# Reading side-chain swaps in a minibinder for a DUF4313 protein

The target is a DUF4313 domain-containing protein from Oscillibacter, possibly just one domain of it. The site combines strands and loops with a helical stretch rich in alanine and leucine.

Target sequence: MKKQWTNFPGLHDEHIVSLHKEAYLNNQRLAVEVVAHEGGAEVPYALVTRNFSDEPISGPACSFFDSNNYGYILEWMLREGICTLTGNFVASGYCVYPEVEFDLALLQEGDAGSRAAPALAVLAGQDMLPPG

Starting binder, 82 residues: MSLVEEFLEEIRKLSPEDRKSLAKEMFEEMAKYYNDESVKEFYEILNSEEFDYEKAVEAVEQMTLSQLVRLIIIVAKYLKRN

All structures and binding outcomes here are computed, and none has been checked by experiment. Each step alters the baseline, meaning the best design so far. Swapped residues belong to the binder, and the partners they touch belong to the target.

## Step 1: D36P + R70H + V75A

Loop residue Asp36 grazes Leu47; in helix 5, Arg70 grazes Pro44 and Val75 rests on Leu123. Would these swaps strengthen the binder's grip?

Prediction: No, binding stays roughly where it was. Pro36 has no lasting partner, while His70 and Ala75 keep the old contacts, so little seems to be at stake. The baseline stands.

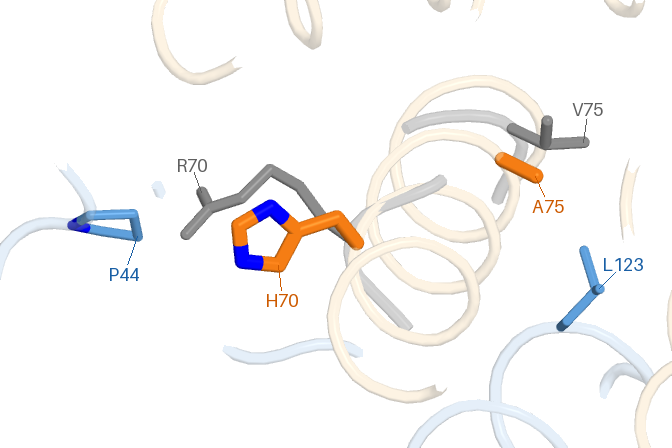
V75A and R70H near target Pro44 and Leu123, with old side chains gray, new ones orange and target residues blue. Throughout, dashed lines are the polar contacts of just the one model drawn; a bond that most other predictions lack is treated as absent in the text.

## Step 2: L3F + I72V

Leu3 in helix 1 contacts Ala116 and Leu120; Ile72 in helix 5 contacts Ala119, Leu120 and Leu123. Is the pair affinity-enhancing, affinity-reducing or affinity-neutral?

Prediction: Strongly affinity-reducing. Phe3 moves to Leu123, Val72 has no stable contact, and binder Glu6 and Glu10 leave the target helix. Poorer coverage of this nonpolar surface is the likely cause.

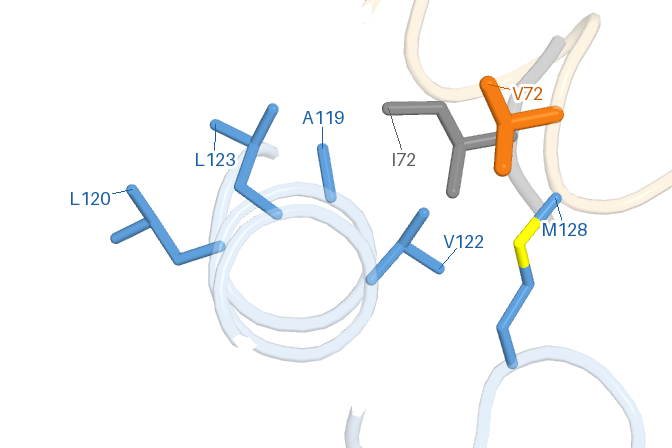
I72V beside target Ala119, Leu120 and Leu123.

## Step 3: F27A + Y33V + Q62E

In helix 2, Phe27 has no lasting partner and Tyr33 lies against Val43 and Pro44. Gln62 in helix 4 hydrogen-bonds to Asn51 and Ser53. Keep, cut or indifferent?

Prediction: Indifferent; binding is flat and the baseline stays. Ala27 remains uninvolved, Val33 touches Pro44 and Tyr45, and Glu62 adds a hydrogen bond to Asn26 without evident net benefit.

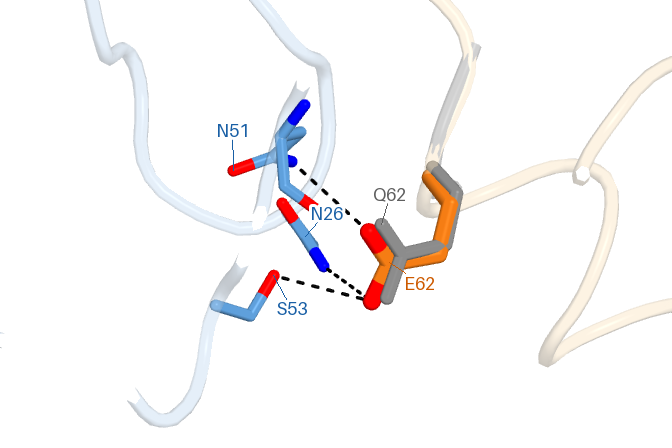
Q62E with target Asn26, Asn51 and Ser53.

## Step 4: E6F + L65M + K80S

Glu6 in helix 1 leans on Leu120. In helix 5, Leu65 sits against Leu25 and Ala112, while Lys80 has no regular partner. Would the grip tighten?

Prediction: No, it weakens. Phe6 spreads over Leu120, Leu123 and Ala124, Met65 keeps both partners, and Ser80 has none. These contacts do not explain the loss.

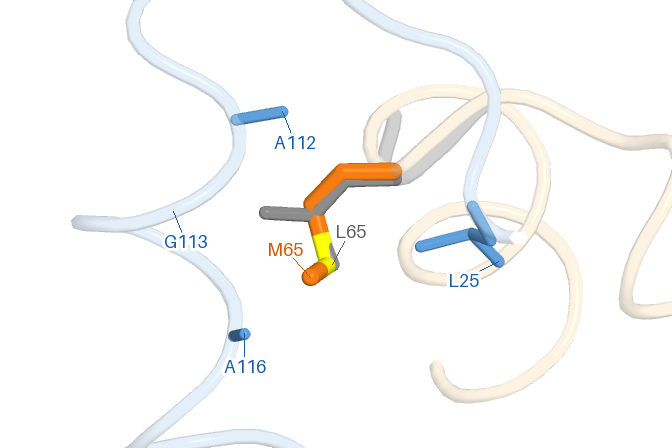
L65M among target Leu25, Ala112 and Ala116.

## Step 5: Q62M + V69M + I72L

Gln62 bonds to Asn51 and Ser53. In helix 5, Val69 meets Arg115 and Ala116, and Ile72 spans Ala119, Leu120 and Leu123. How would you categorise the effect on affinity?

Prediction: Sharply affinity-reducing. Met62 touches Asn51 without the hydrogen bonds, Met69 meets Ala112, Ala116 and Leu120, and Leu72 retains only Leu123. Binder helix 1 also loses contacts, suggesting that the reshaped side chains disturb how the helices fit.

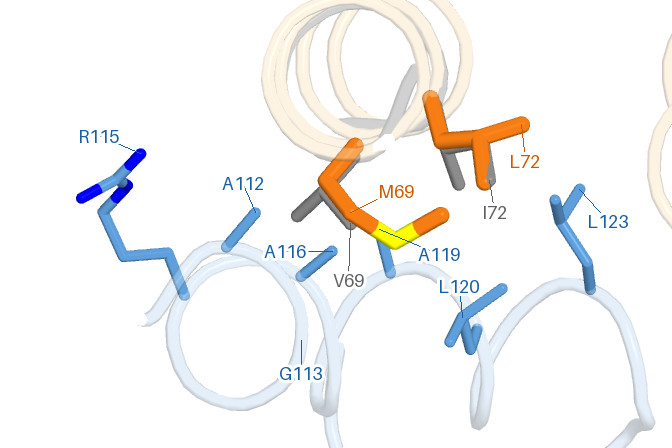
V69M and I72L facing target Ala112, Ala116, Leu120 and Leu123.

## Step 6: Y34F + R70W

Loop residue Tyr34 brushes target Glu33, Pro44 and Leu47, and Arg70 brushes Pro44. What is your call: keep, cut or indifferent?

Prediction: Cut; binding worsens greatly. Phe34 only skims Glu33, Trp70 lands on Ala116, Pro118 and Ala119, and the binder shifts position. The bulky indole may force that move, though the missing tyrosine hydroxyl could also matter.

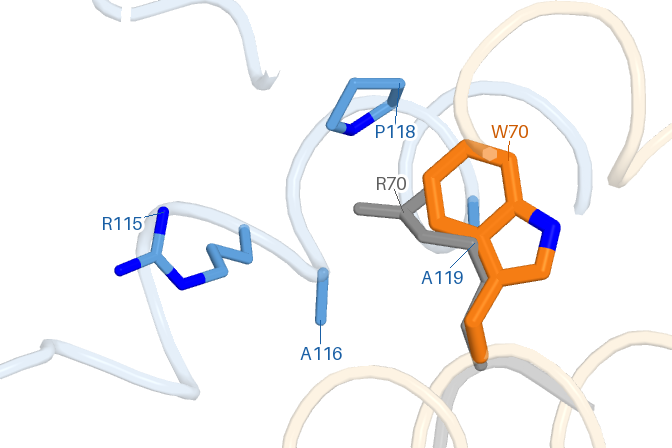
R70W near target Ala116, Pro118 and Ala119, with the old binder overlaid on the new pose.

## Step 7: Y33T + E37D

Tyr33 touches Val43 and Pro44, and Glu37 in helix 3 lies against Arg50. Would these swaps strengthen the grip?

Prediction: Yes, binding strengthens, and this becomes the baseline. Thr33 keeps Pro44 and forms a backbone-to-backbone hydrogen bond with Leu47, while Asp37 makes a salt bridge with Arg50. Shorter side chains may allow both pairings, outweighing binder Gln62's lost bond to Ser53, but neither swap is tested alone.

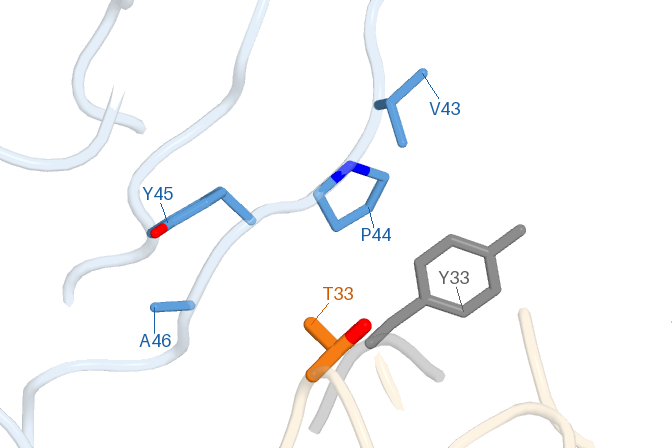
Y33T alongside target Val43, Pro44, Tyr45 and Ala46.

## Step 8: Q67E + I73E + V75T

Along helix 5, Gln67 grazes Leu47, Ile73 grazes Arg115 and Ala119, and Val75 rests on Leu123. Is this set affinity-enhancing, affinity-reducing or affinity-neutral?

Prediction: Affinity-enhancing, so all three carry forward. Glu73 forms a salt bridge with Arg115, while Glu67 and Thr75 keep the old contacts. Charge pairing is a plausible contributor, as are new hydrogen bonds from binder Thr33 and Gln62.

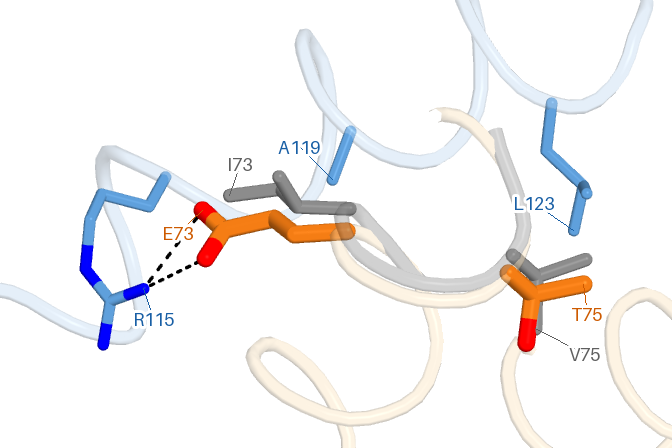
I73E and V75T with target Arg115, Ala119 and Leu123.

## Step 9: E61M + T64S + L79K

Glu61 in helix 4 shares a backbone hydrogen bond with Asn26. Loop residue Thr64 contacts Ala23, Tyr24 and Leu47, and Leu79 in helix 5 skims Leu123. Keep, cut or indifferent?

Prediction: Keep; binding improves and the trio joins the baseline. Met61 retains the bond and nestles against Leu25 and Asn26, Ser64 touches only Tyr24, and Lys79 lies on Leu123 and hydrogen-bonds to its backbone. The added packing probably helps, although the credit cannot be divided.

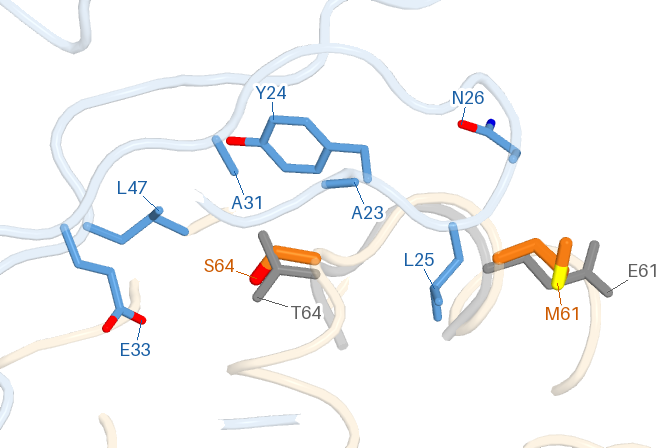
T64S and E61M near target Tyr24, Leu25 and Asn26.

## Step 10: T33H + V60I + Q62G

Thr33 lines Pro44 through Ala46 and bonds to the Pro44 and Leu47 backbones. In helix 4, Val60 grazes Leu25 and Gln62 bonds to Asn51 and Ser53. Would the hold improve?

Prediction: No, binding is about the same, and the baseline stays. His33 bonds to Tyr45, Leu47 and target Tyr70, Ile60 still grazes Leu25, and Gly62 keeps the backbone bond to Asn51. The Ser53 bond appears dispensable here.

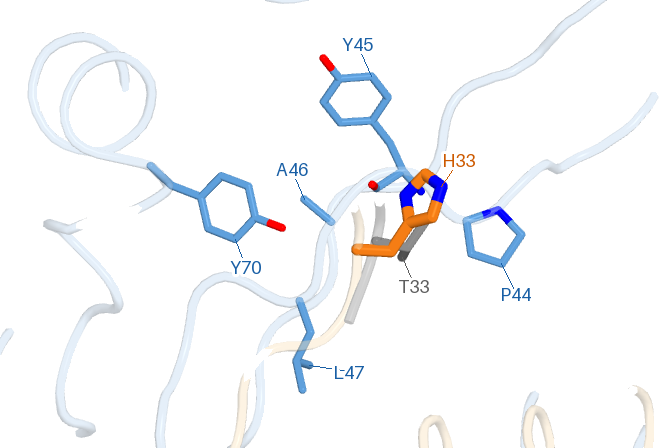
T33H beside target Tyr45, Leu47 and Tyr70.

## Step 11: Q62L + M63A + E73R

Gln62 bonds to Asn51 and Ser53, loop residue Met63 pairs its backbone with Leu25, and Glu73 bridges to Arg115. Which affinity category fits?

Prediction: Affinity-reducing. The backbone bonds survive, but Leu62 loses Ser53 and Arg73 merely brushes Ala119. Replacing Arg115's acidic partner with another positive charge is a likely cost.

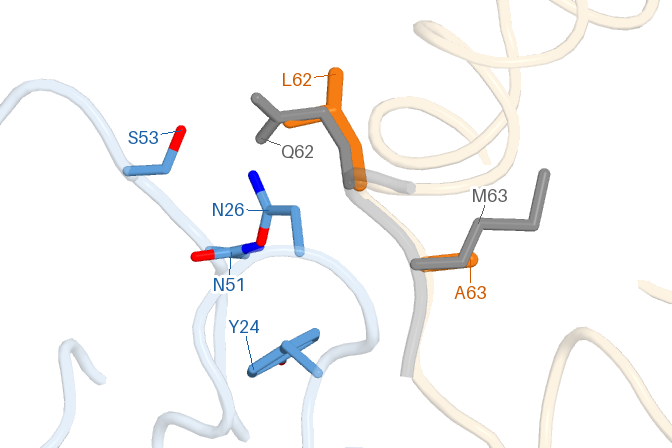
Q62L and M63A near target Tyr24, Asn26, Asn51 and Ser53.

## Step 12: E10Q + E67D + E73A

Glu10 in helix 1 rests on Leu123, Glu67 rests on Leu47, and Glu73 pairs with Arg115. Would you keep these, cut them or be indifferent?

Prediction: Cut; binding is much worse. Gln10 touches Leu123 and Asp127, Asp67 sits near target Glu33, and Ala73 loses contact. Repulsion between the acids may compound the missing salt bridge.

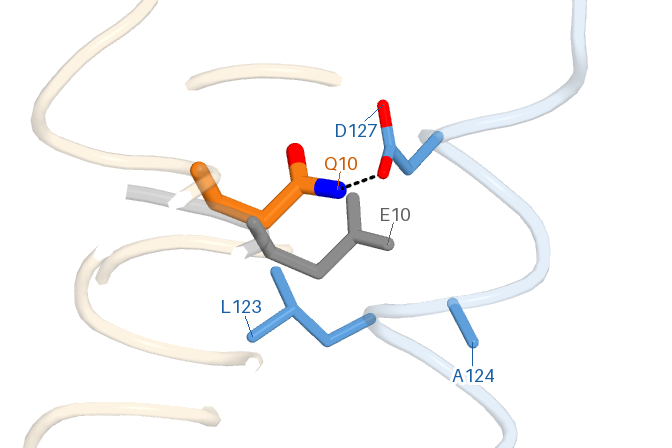
E10Q with target Leu123, Ala124 and Asp127.

## Step 13: Y34L + M63Y

Tyr34 now hydrogen-bonds to target Glu33 and lies against it and Leu47. Met63 pairs its backbone with Leu25. Would the binder grip more firmly?

Prediction: No, the grip weakens greatly. Leu34 keeps only Leu47, and binder Thr33 loses its bond to Pro44. Tyr63 preserves the backbone pairing. Leucine's inability to bond to Glu33 probably matters, though bulk at position 63 may too.

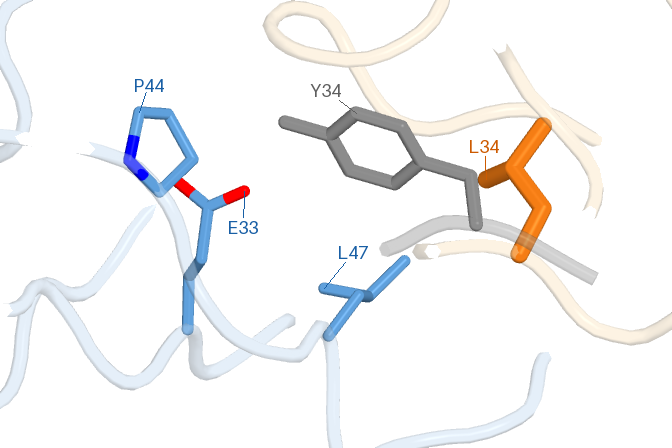
Y34L among target Glu33, Pro44 and Leu47.

## Step 14: F7K + M61V + Q62L

Phe7 in helix 1 skims Leu120 and Leu123, Met61 covers Leu25 and Asn26, and Gln62 bonds to Asn51 and Ser53. Is affinity enhanced, reduced or unchanged?

Prediction: Greatly reduced. Lys7 touches Leu123, Val61 loses Leu25, and Leu62 loses Ser53. Binder Leu3, Glu6 and Glu10 also shed contacts, perhaps because Phe7 helped to position helix 1.

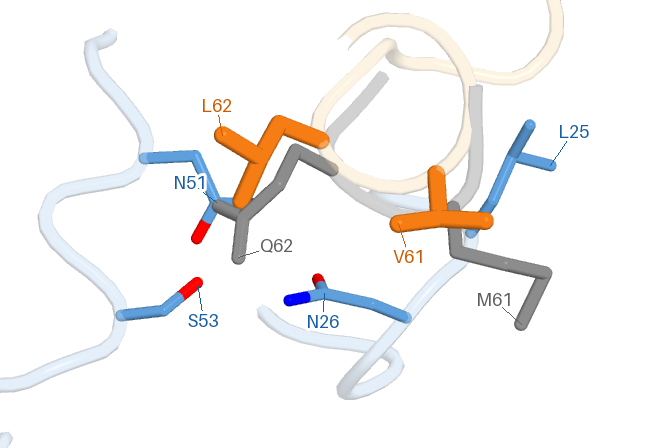
Q62L and M61V by target Leu25, Asn26, Asn51 and Ser53.

## Step 15: T33V + Q62E + K77E

Thr33 runs along Pro44 through Leu47, Gln62 bonds to Asn51 and Ser53, and Lys77 in helix 5 has no lasting partner. Keep, cut or indifferent?

Prediction: Indifferent; binding is flat, leaving the baseline in place. Val33 loses only the bond to Pro44, Glu62 adds one to Asn26, and Glu77 stays unengaged. Valine resembles threonine in shape, which may count for more than the hydroxyl.

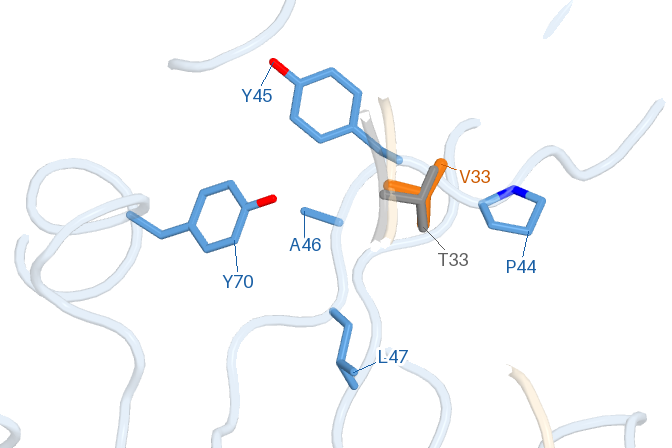
T33V along target Pro44, Tyr45, Ala46 and Leu47.

## Step 16: T33V + M61E + S64T

Thr33 lines the same strand, Met61 covers Leu25 and Asn26, and Ser64 touches Tyr24. Would this combination strengthen binding?

Prediction: No, it weakens the grip. Val33 keeps its packing, Glu61 retains only the backbone bond, and Thr64 regains Ala23 and Leu47. Since T33V is tolerated in step 15, the reversions at 61 and 64 are the likelier causes.

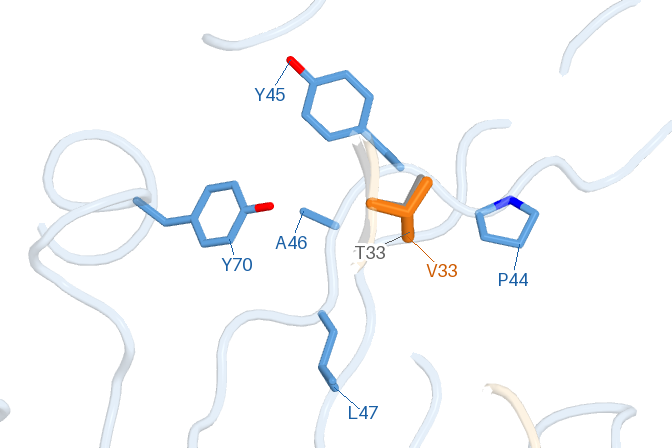
T33V with target Pro44, Leu47 and Tyr70.

## Step 17: E67K + V69P + K79R

Glu67 contacts Leu47, Val69 meets Ala112, Arg115 and Ala116, and Lys79 bonds to the Leu123 backbone. How would you categorise the affinity change?

Prediction: Strongly affinity-reducing. Lys67 only grazes Leu47, Pro69 keeps valine's partners, and Arg79 trades the hydrogen bond for a salt bridge with Asp127. Proline lacks a backbone amide hydrogen and may distort helix 5.

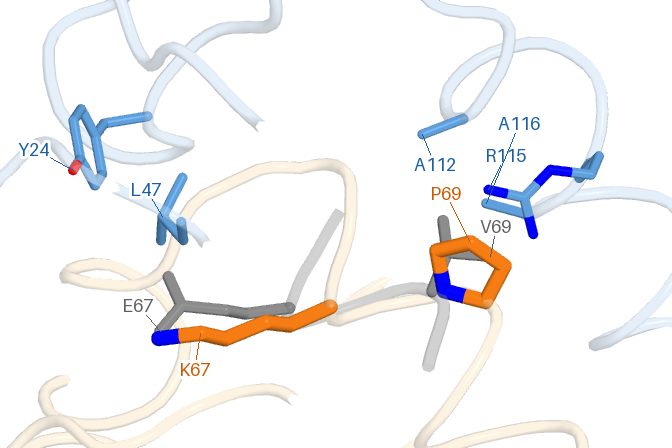
V69P and E67K near target Leu47, Ala112, Arg115 and Ala116.

## Step 18: L3F + V60Y

Leu3 rests on Ala116 and Leu120, and Val60 grazes Leu25. What is the call: keep, cut or indifferent?

Prediction: Cut; binding worsens. Both rings keep the old partners, so their contacts offer no clear explanation. Binder Tyr34 loses its packing against target Glu33, hinting at an indirect effect.

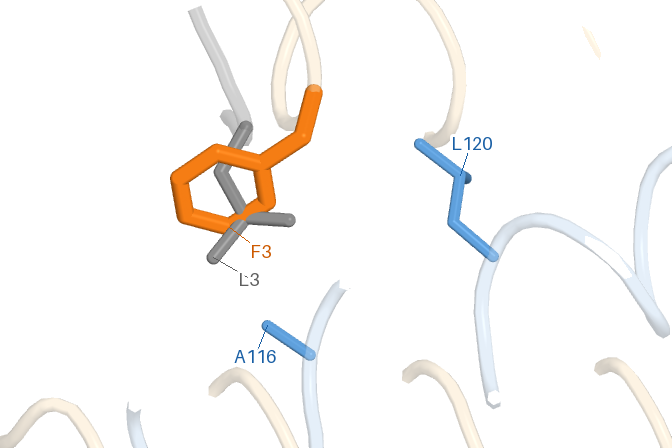
L3F against target Ala116 and Leu120.

## Step 19: E10D + V60K + V69I

Glu10 touches Leu123, Val60 grazes Leu25, and Val69 meets Ala112, Arg115 and Ala116. Would these swaps tighten the grip?

Prediction: No, it becomes far weaker. All three keep their partners, but binder Leu3 loses Ala116 and binder Tyr34 loses its packing against target Glu33. The cause is unclear, though the larger Ile69 might nudge the helices apart.

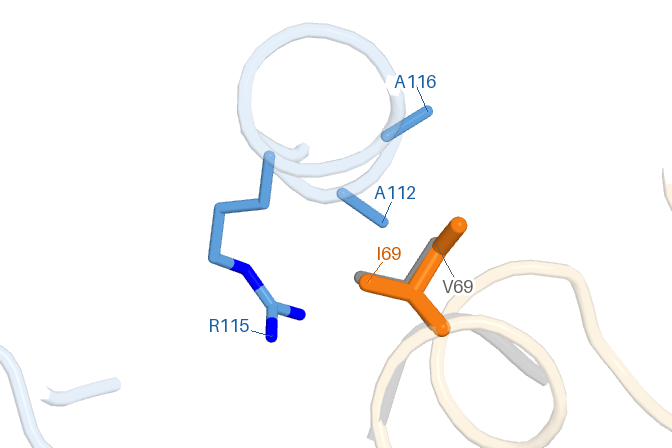
V69I facing target Ala112, Arg115 and Ala116.

## The resulting design

The best design comes from step 9 and carries Y33T + E37D + E61M + T64S + Q67E + I73E + V75T + L79K. It is predicted to bind far better than the start, with a confidently modelled interface.

Final sequence: MSLVEEFLEEIRKLSPEDRKSLAKEMFEEMAKTYNDDSVKEFYEILNSEEFDYEKAVEAVMQMSLSELVRLIEITAKYKKRN

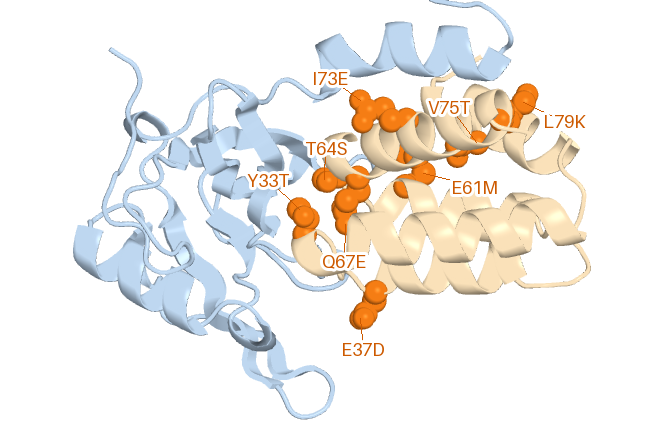
The final complex, with the target pale blue, the binder pale orange and side chains changed from the start as orange spheres.

## What this target wants

The predictions favor acids at binder positions 37 and 73, facing target Arg50 and Arg115. Along the target strands, they favor backbone pairing through binder positions 33, 63 and 65, with Tyr34 and Ser66 bonding to target Glu33. Met61 covers target Leu25, with a small serine nearby at 64. Against the target helix, they favor aliphatic Leu3, Leu65, Val69 and Ile72, with Lys79 reaching the backbone of target Leu123.

Binder position 33 accepts threonine, valine or histidine, and 62 accepts glutamine, glutamate or glycine. Because swaps come in groups, the warnings are inferences: avoid resizing 69 or 72, putting proline in helix 5, adding bulky rings at 3 or 70, placing leucine or methionine at 62, or removing Tyr34 or Glu73.